# A minibinder against a CheY-like protein, one trial at a time

The binder covers a patch of a CheY-like chemotaxis protein from Catenuloplanes, where a helix near the target's N-terminus lies beside several loops and the start of a later helix. Hydrophobic and charged side chains share this surface.

Target sequence: MAHVIAAEDEPEIQQLLRLILERAGHTVIVVGDGAAVLAAVAEHRPDLVLLDLGLPHVGGLDLCRALRGDPATGALPIGVVSGQITPPFTAVYDAGATAVLVKPFTRAQLLELVDTLSAVPVAPSRPGSADQYA

Starting binder, 79 residues: PKRADLSPEQRAINAEARRLYERFVIRFLRRALRRGVPGVREHAEALVENFGEKGDDDDDPYAFFTREELARIVRRALA

The predicted pose of the binder on its target:
């Protein structure tokens, strides 16, 4: 069970994320505007965030950088949801994303991402682990 | 637990999620094709291929589709 903030501006995708994640036993707060994400993280203190790159006002990469630059959230797991289908995702990881999920995705892929992000690793595995799905 | 064990309320939630997911897949794949995004067809095929790593989808009470149903949605989106 994880407490998730999901930043997504399309209402149908917002509802889909709620249905998938809440049915799996997670709590989900959906934020539709990038400008509201940092305040929501500070207020709710989630276990992880899911950030769509195409958010209005403040883009997902800028949000990654802002979260990593704040000591209170610098270690927060960040899943980026991307419409870019083929690698490289260098800019996304350089901004501080923990993992990338490519749209469209399956229910199982979303749940596996959340499970991976909510794990408390001692140290990341070498490249070639489950984190290379993108 | 099997799909046959779901309550009417749970079945309704699954039906709503199924409709939303179908629209999500079709709309996104068609938008990506129209914009010339590289790898759209390969991604769509992988989505179907990797859908069920194992097991019988009829035994997953929270699956929205079988693999065959997802394949049909993907084919419609790519047509």
């Amino acid at each position: 069970m994880a407490h998730v903030i999901a930043a997504e501006d399309e209402p149908e995708i917002q509802q889909l994320l709620r249905l998938i994640l809440e049915r799996a036993g997670h709590t989900v707060i959906v934020v539709g505007d990038g400008a509201a994400v940092l305040a929501a993280v500070a207020e709710h203190r989630p276990d992880l965030v899911l950030l769509d790159l195409g958010l209005p006002h403040v883009g997902g990469l800028d949000l990654c950088r802002a979260l990593r630059g704040d000591p209170a959230t610098g270690a927060l797991p960040i899943g980026v949801v991307s419409g870019q289908i083929t690698p490289p995702f260098t800019a996304v990881y350089d901004a501080g994303a923990t993992a990338v999920l490519v749209k469209p995705f399956t229910r199982a892929q979303l749940l596996e991402l959340v499970d991976t992000l909510s794990a408390v690793p001692v140290a990341p595995s070498r490249p070639g682990s489950a984190d290379q799905y993108a | 637990p099997k799909r046959a064990d779901l309550s009417p309320e749970q079945r309704a939630i699954n039906a709503e999620a199924r409709r939303l997911y179908e629209r999500f897949v079709i709309r996104f794949l068609r938008r990506a094709l129209r914009r010339g995004v590289p790898g759209v067809r390969e991604h769509a095929e992988a989505l179907v291929e990797n859908f069920g790593e194992k097991g019988d989808d009829d035994d997953d009470p929270y699956a929205f589709f079988t693999r065959e149903e997802l394949a049909r949605i993907v084919r419609r989106a790519l047509a």

At the outset, the binder's first helix lies across target E12, I13, L16 and L19, while its second meets target I85 and the stretch from V102 to T106. All structures and outcomes here are computed by a predictive model, not measured. Every replacement is in the binder, and each trial builds on the running best.

## Trial 1: Y to K at position 62

From what the model says, this replacement likely has no effect on binding. Lysine keeps the tyrosine's contact with target R23 and adds a backbone hydrogen bond to target R107, while binder K54 pairs with target E112. These additions bring no evident benefit, so the starting design stays.

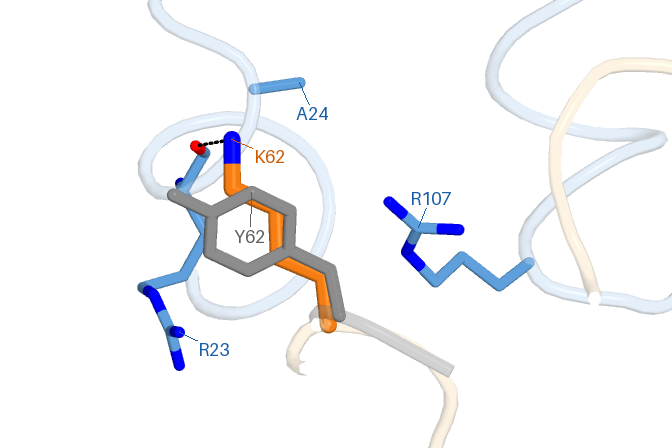
Y to K at position 62 near target R23, A24 and R107, with the old side chain gray, the new one orange and target residues blue. Only one of the repeated predictions is pictured each time, with dashes for its possible hydrogen bonds; some don't hold up in repeat predictions, and the text doesn't count them.

## Trial 2: E to Q at position 53

Here, removing the charge keeps predicted binding steady. Neither side chain makes lasting contact with the target, which probably explains the indifference. The salt bridge from binder K54 to target E112 appears again, but the replacement is not kept.

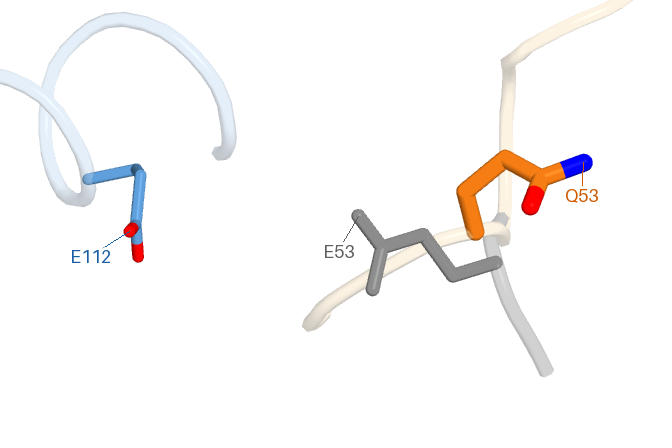
E to Q at position 53, shown with target E112.

## Trial 3: L to R at position 20, F to W at position 24, L to S at position 47

Against the running best, this variant is predicted to bind more weakly. Binder R20 hydrogen bonds to target Q15 but gives up target L16, and the bulkier W24 loses target L16 and F105. Binder L47 lies against target P104, F105 and T106, whereas serine only grazes P104. Thinner hydrophobic packing is a plausible cause, though no single replacement can be blamed.

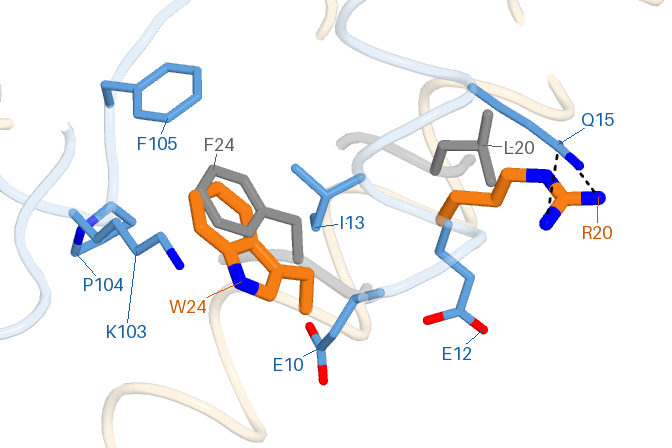
F to W at position 24 and L to R at position 20, with target E10, E12, I13, Q15, K103, P104 and F105.

## Trial 4: R to Y at position 23

With tyrosine in place, the binder is predicted to bind better. It trades a salt bridge with target E12 for packing against target E12 and I13, and binder R27 now rests on target E10. A ring covering this partly nonpolar edge may be worth more than an exposed charge pair. This becomes the running best.

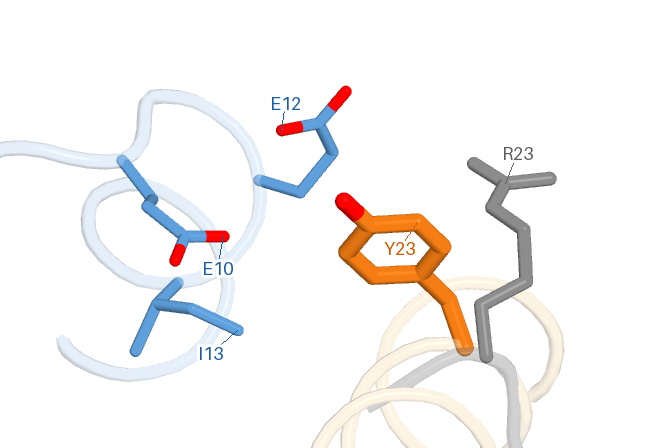
R to Y at position 23, with target E10, E12 and I13.

## Trial 5: L to V at position 20, A to Y at position 32, F to K at position 64

Given these replacements, the binder is expected to bind worse. Valine retains target Q15 and L16 but loses E12, and binder K64 drops the phenylalanine's faint contact with target R23. Binder Y32 reaches much farther than alanine, touching target I85 and hydrogen bonding to the backbone of target G83 and K103. Meanwhile, binder Y23 loses target I13, so the new bulk may shift the helix, but the three effects cannot be separated.

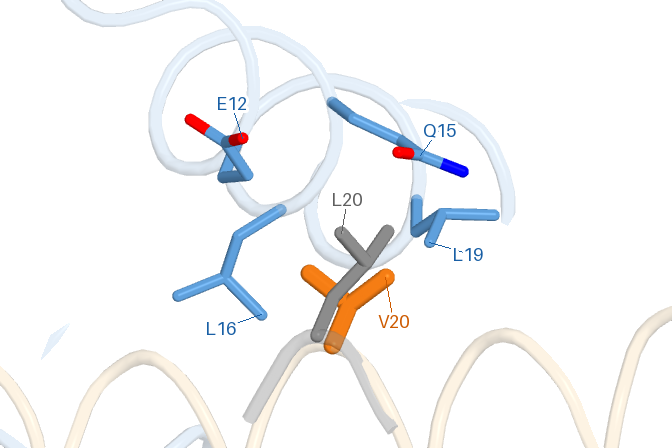
L to V at position 20, with target E12, Q15, L16 and L19.

## Trial 6: L to A at position 20

Predicted affinity with alanine stands below that of the running best. Leucine spans target E12, Q15 and L16, while alanine hardly reaches L16. Since this replacement comes alone, it is good evidence that the position needs more than a methyl group, presumably to fill the space against the target's helix.

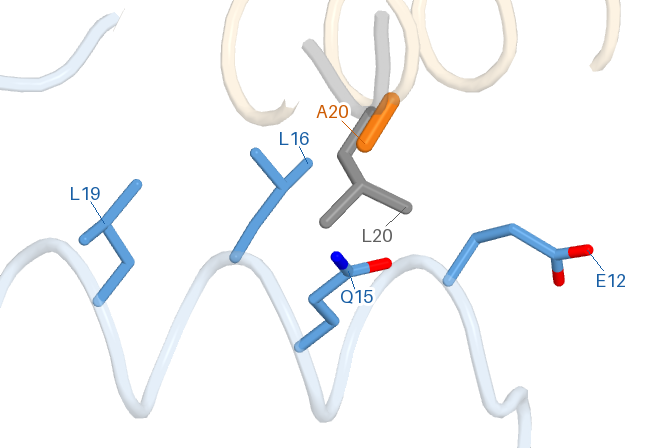
L to A at position 20, with target E12, Q15, L16 and L19.

## Trial 7: F to M at position 24

The model suggests that methionine leaves binding about the same. It loses target K103 but preserves the ring's contacts with target I13, L16, P104 and F105. A flexible hydrophobic chain can apparently fill this pocket too. The running best keeps F24.

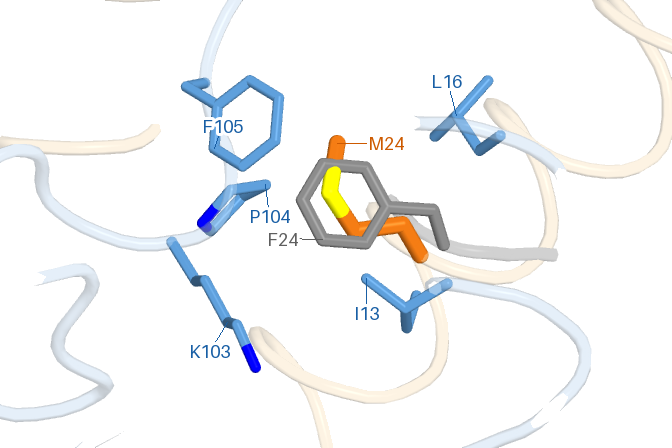
F to M at position 24, with target I13, L16, K103, P104 and F105.

## Trial 8: Y to E at position 62

Here glutamate leaves computed binding essentially unchanged. The tyrosine rests on target R107 in the running best, whereas glutamate only brushes target R23 and R107, forming no salt bridge. With either charge tolerated, this loop position seems to contribute little.

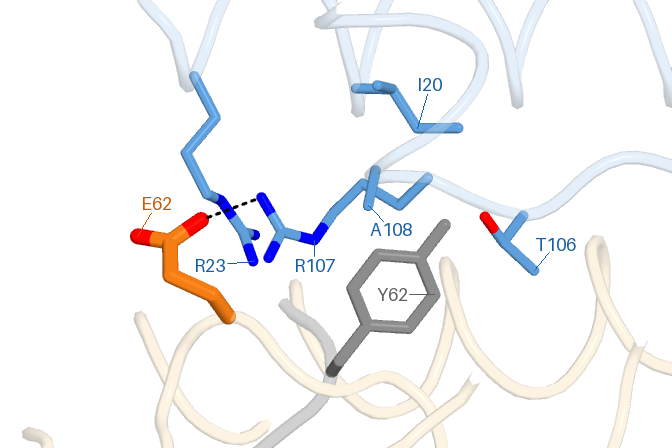
Y to E at position 62, with target I20, R23, T106, R107 and A108.

## Trial 9: R to A at position 27, P to F at position 38, P to V at position 61

This variant and the running best are predicted to bind about equally. Alanine removes binder R27's salt bridge to target E10, which suggests that pair is dispensable. Like the prolines they replace, binder F38 only skims target I85 and T86, and V61 only skims target R23.

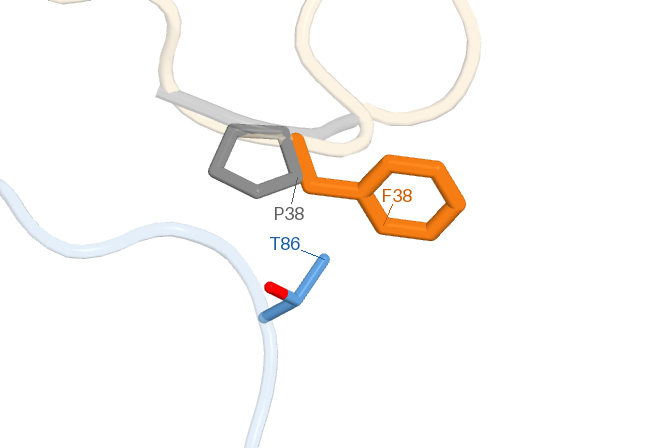
P to F at position 38, with target T86.

## Trial 10: P to S at position 61

With serine here, the binder plausibly binds just as well in the model. Proline's marginal contact with target R23 disappears, and neither that contact nor the ring's rigidity appears to matter much. The running best is unchanged.

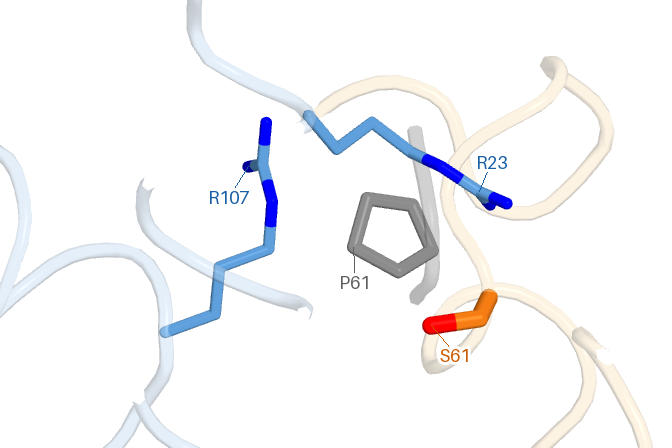
P to S at position 61, with target R23 and R107.

## Trial 11: F to Y at position 24, R to Y at position 31, L to K at position 47

Given this set, the binder is expected to bind far worse. The model cannot place it reliably, so there are no new contacts to interpret. In the running best, binder F24 and L47 flank target P104 and F105, and binder R31 pairs with target E10. Burying a hydroxyl and a charge in that hydrophobic area could be costly, but this is an inference from chemistry alone.

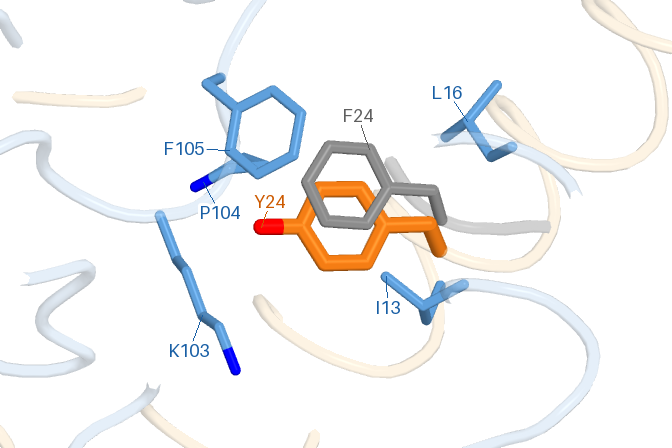
F to Y at position 24, with target I13, L16, K103, P104 and F105.

## Trial 12: R to K at position 27

Computed affinity with lysine stands level with that of the running best. It reproduces arginine's packing and salt bridge with target E10, as one might expect when the charge is conserved. Binder D56 also pairs with target R107, to no evident advantage, and R27 stays.

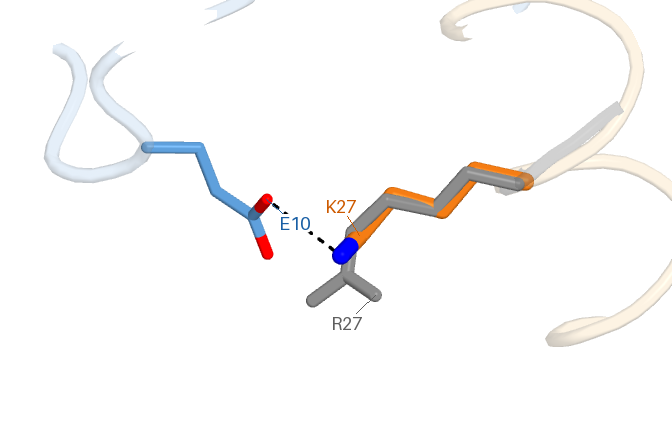
R to K at position 27, with target E10.

## Trial 13: F to T at position 28, V to E at position 37, K to Y at position 54

From what the model says, these replacements likely enhance binding. Threonine keeps target K103 but sheds the ring's contacts with target I13 and P104. Binder E37 exchanges valine's packing on target I85 for a hydrogen bond to its backbone and contact with target Q84. Binder Y54 reaches target A108 and Q109, where lysine had no lasting partner.

Further hydrogen bonds join binder Y23 to target E10, binder R35 to the backbone of target G83, and the backbone at binder P38 to target T86. A closer polar fit along this loop may help, though no replacement can take individual credit. All three carry forward.

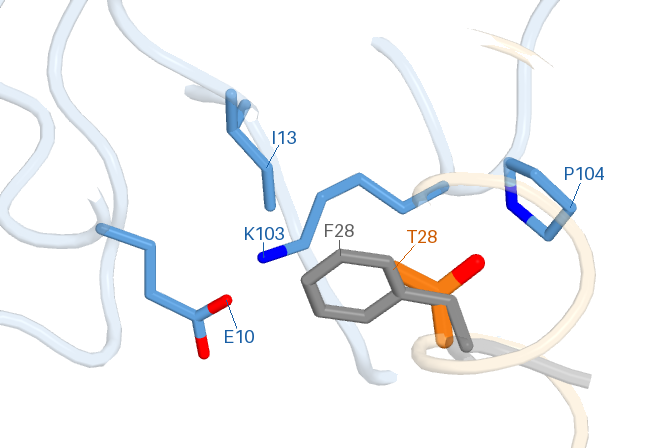
F to T at position 28, with target E10, I13, K103 and P104.

## Trial 14: A to L at position 17

Here leucine raises predicted binding. In the running best, alanine only grazes target L16 and L19, while the longer side chain settles against L19. Nothing else changes in the contacts, so better hydrophobic coverage is the likely reason. L17 joins the running best.

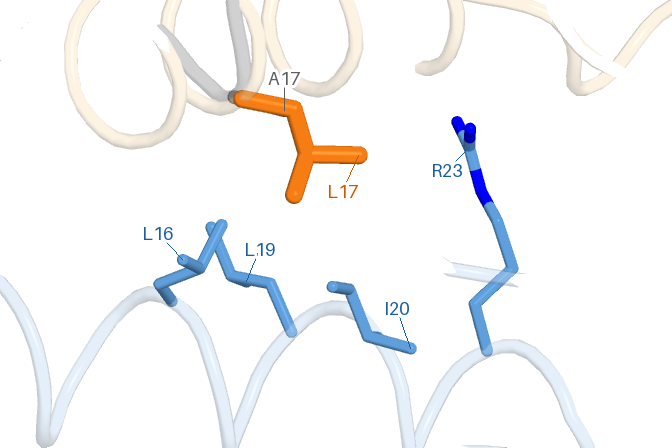
A to L at position 17, with target L16, L19, I20 and R23.

## Trial 15: I to M at position 13, L to E at position 29, E to D at position 37

Compared with the running best, this variant is modelled as a weaker binder. Binder M13 keeps target R23 and adds L19. Binder E29 still touches target P104, but puts a charge where leucine offered a nonpolar surface. The shorter D37 keeps its hydrogen bond to the backbone of target I85 but loses target Q84, and the bond from binder P38 to target T86 disappears. Either the new charge or the altered loop could be responsible.

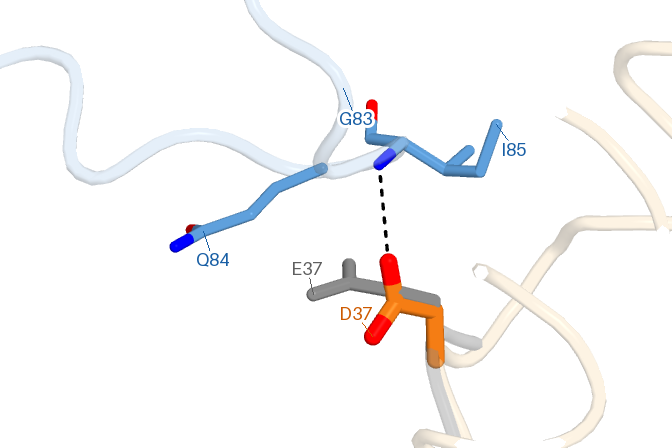
E to D at position 37, with target G83, Q84 and I85.

## Trial 16: P to L at position 38

With leucine in this loop, predicted binding is about the same. The hydrogen bond to target T86 survives, and because it involves the backbone, the side chain probably matters little. Proline stays.

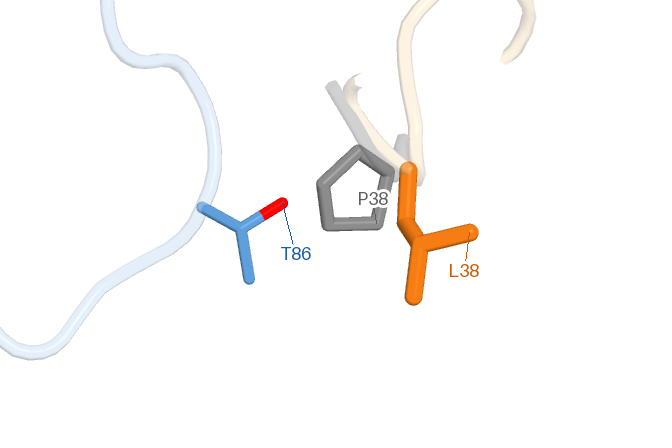
P to L at position 38, with target T86.

## Trial 17: Y to H at position 23, R to L at position 27, L to G at position 47

If the binder is given these replacements, it is expected to bind worse. Histidine still lies against target E12, but its hydrogen bond goes there instead of to target E10. Binder L27 loses the salt bridge with E10, and G47 abandons target P104, F105 and T106. Since alanine was tolerated at position 27, suspicion falls more on the other two, especially glycine, which also tends to destabilize helices.

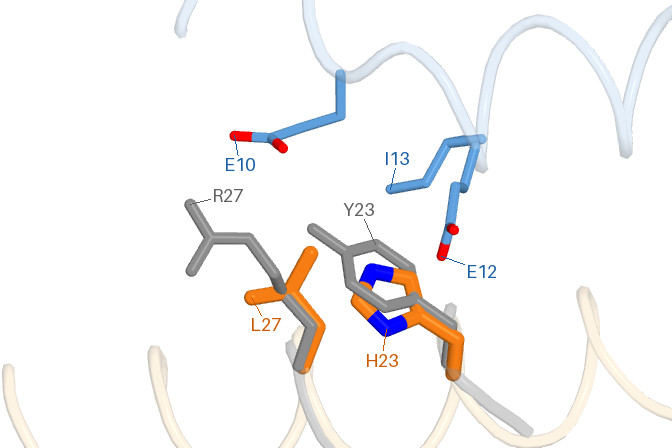
Y to H at position 23 and R to L at position 27, with target E10, E12 and I13.

## Trial 18: L to V at position 20, T to E at position 28, P to S at position 38

Predicted affinity after these replacements is level with that of the running best. This time valine holds all of leucine's partners, target E12, Q15 and L16, so it can be accommodated. Binder E28 adds a salt bridge to target K103, perhaps offset by the loss of the one between binder R31 and target E10. Binder S38 preserves the backbone bond to target T86. The set is not kept.

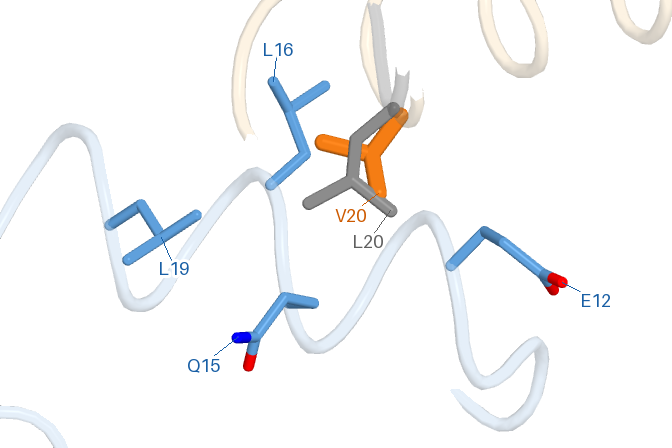
L to V at position 20, with target E12, Q15, L16 and L19.

## What this target wants from a binder

The best design comes from trial 14 and is predicted to bind far better than the start, with a confidently modelled interface. It carries L17, Y23, T28, E37 and Y54.

Final binder: PKRADLSPEQRAINAELRRLYEYFVIRTLRRALRRGEPGVREHAEALVENFGEYGDDDDDPYAFFTREELARIVRRALA

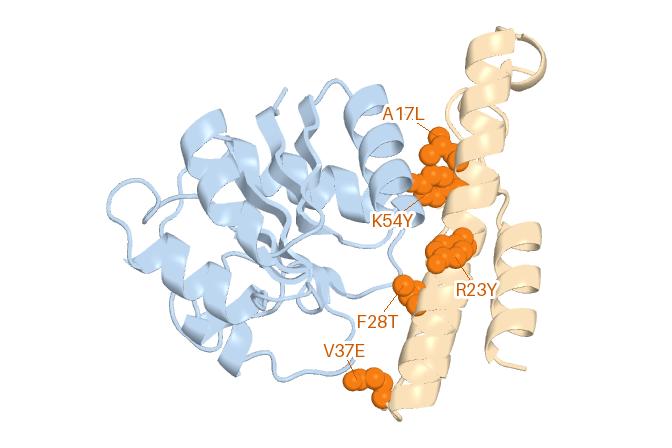
The final complex, with the target pale blue, the binder pale orange and side chains that differ from the start as orange spheres.

The predictions favor a hydrophobic center: leucine at binder position 17 against target L19, leucine or possibly valine at 20 against target L16, and phenylalanine or methionine at 24 between target I13, L16, P104 and F105. Binder L47 seems worth preserving, since every variant replacing it fares worse, though always alongside other changes. Binder Y21 and H43 hydrogen bond to the backbone of target F105 and P104, respectively, but are never varied.

At the rim, the predictions favor tyrosine at binder position 23, beside target E10 and E12. Binder T28, E37 and Y54 are supported only as a group, and Y54's contacts do not persist in the final model. Positions 27, 38, 53, 61 and 62 look permissive, and extra salt bridges bring no clear predicted gain. Avoid alanine at position 20, and be wary of polar or charged replacements at 24, 29 and 47, or of stripping away the side chain at 47.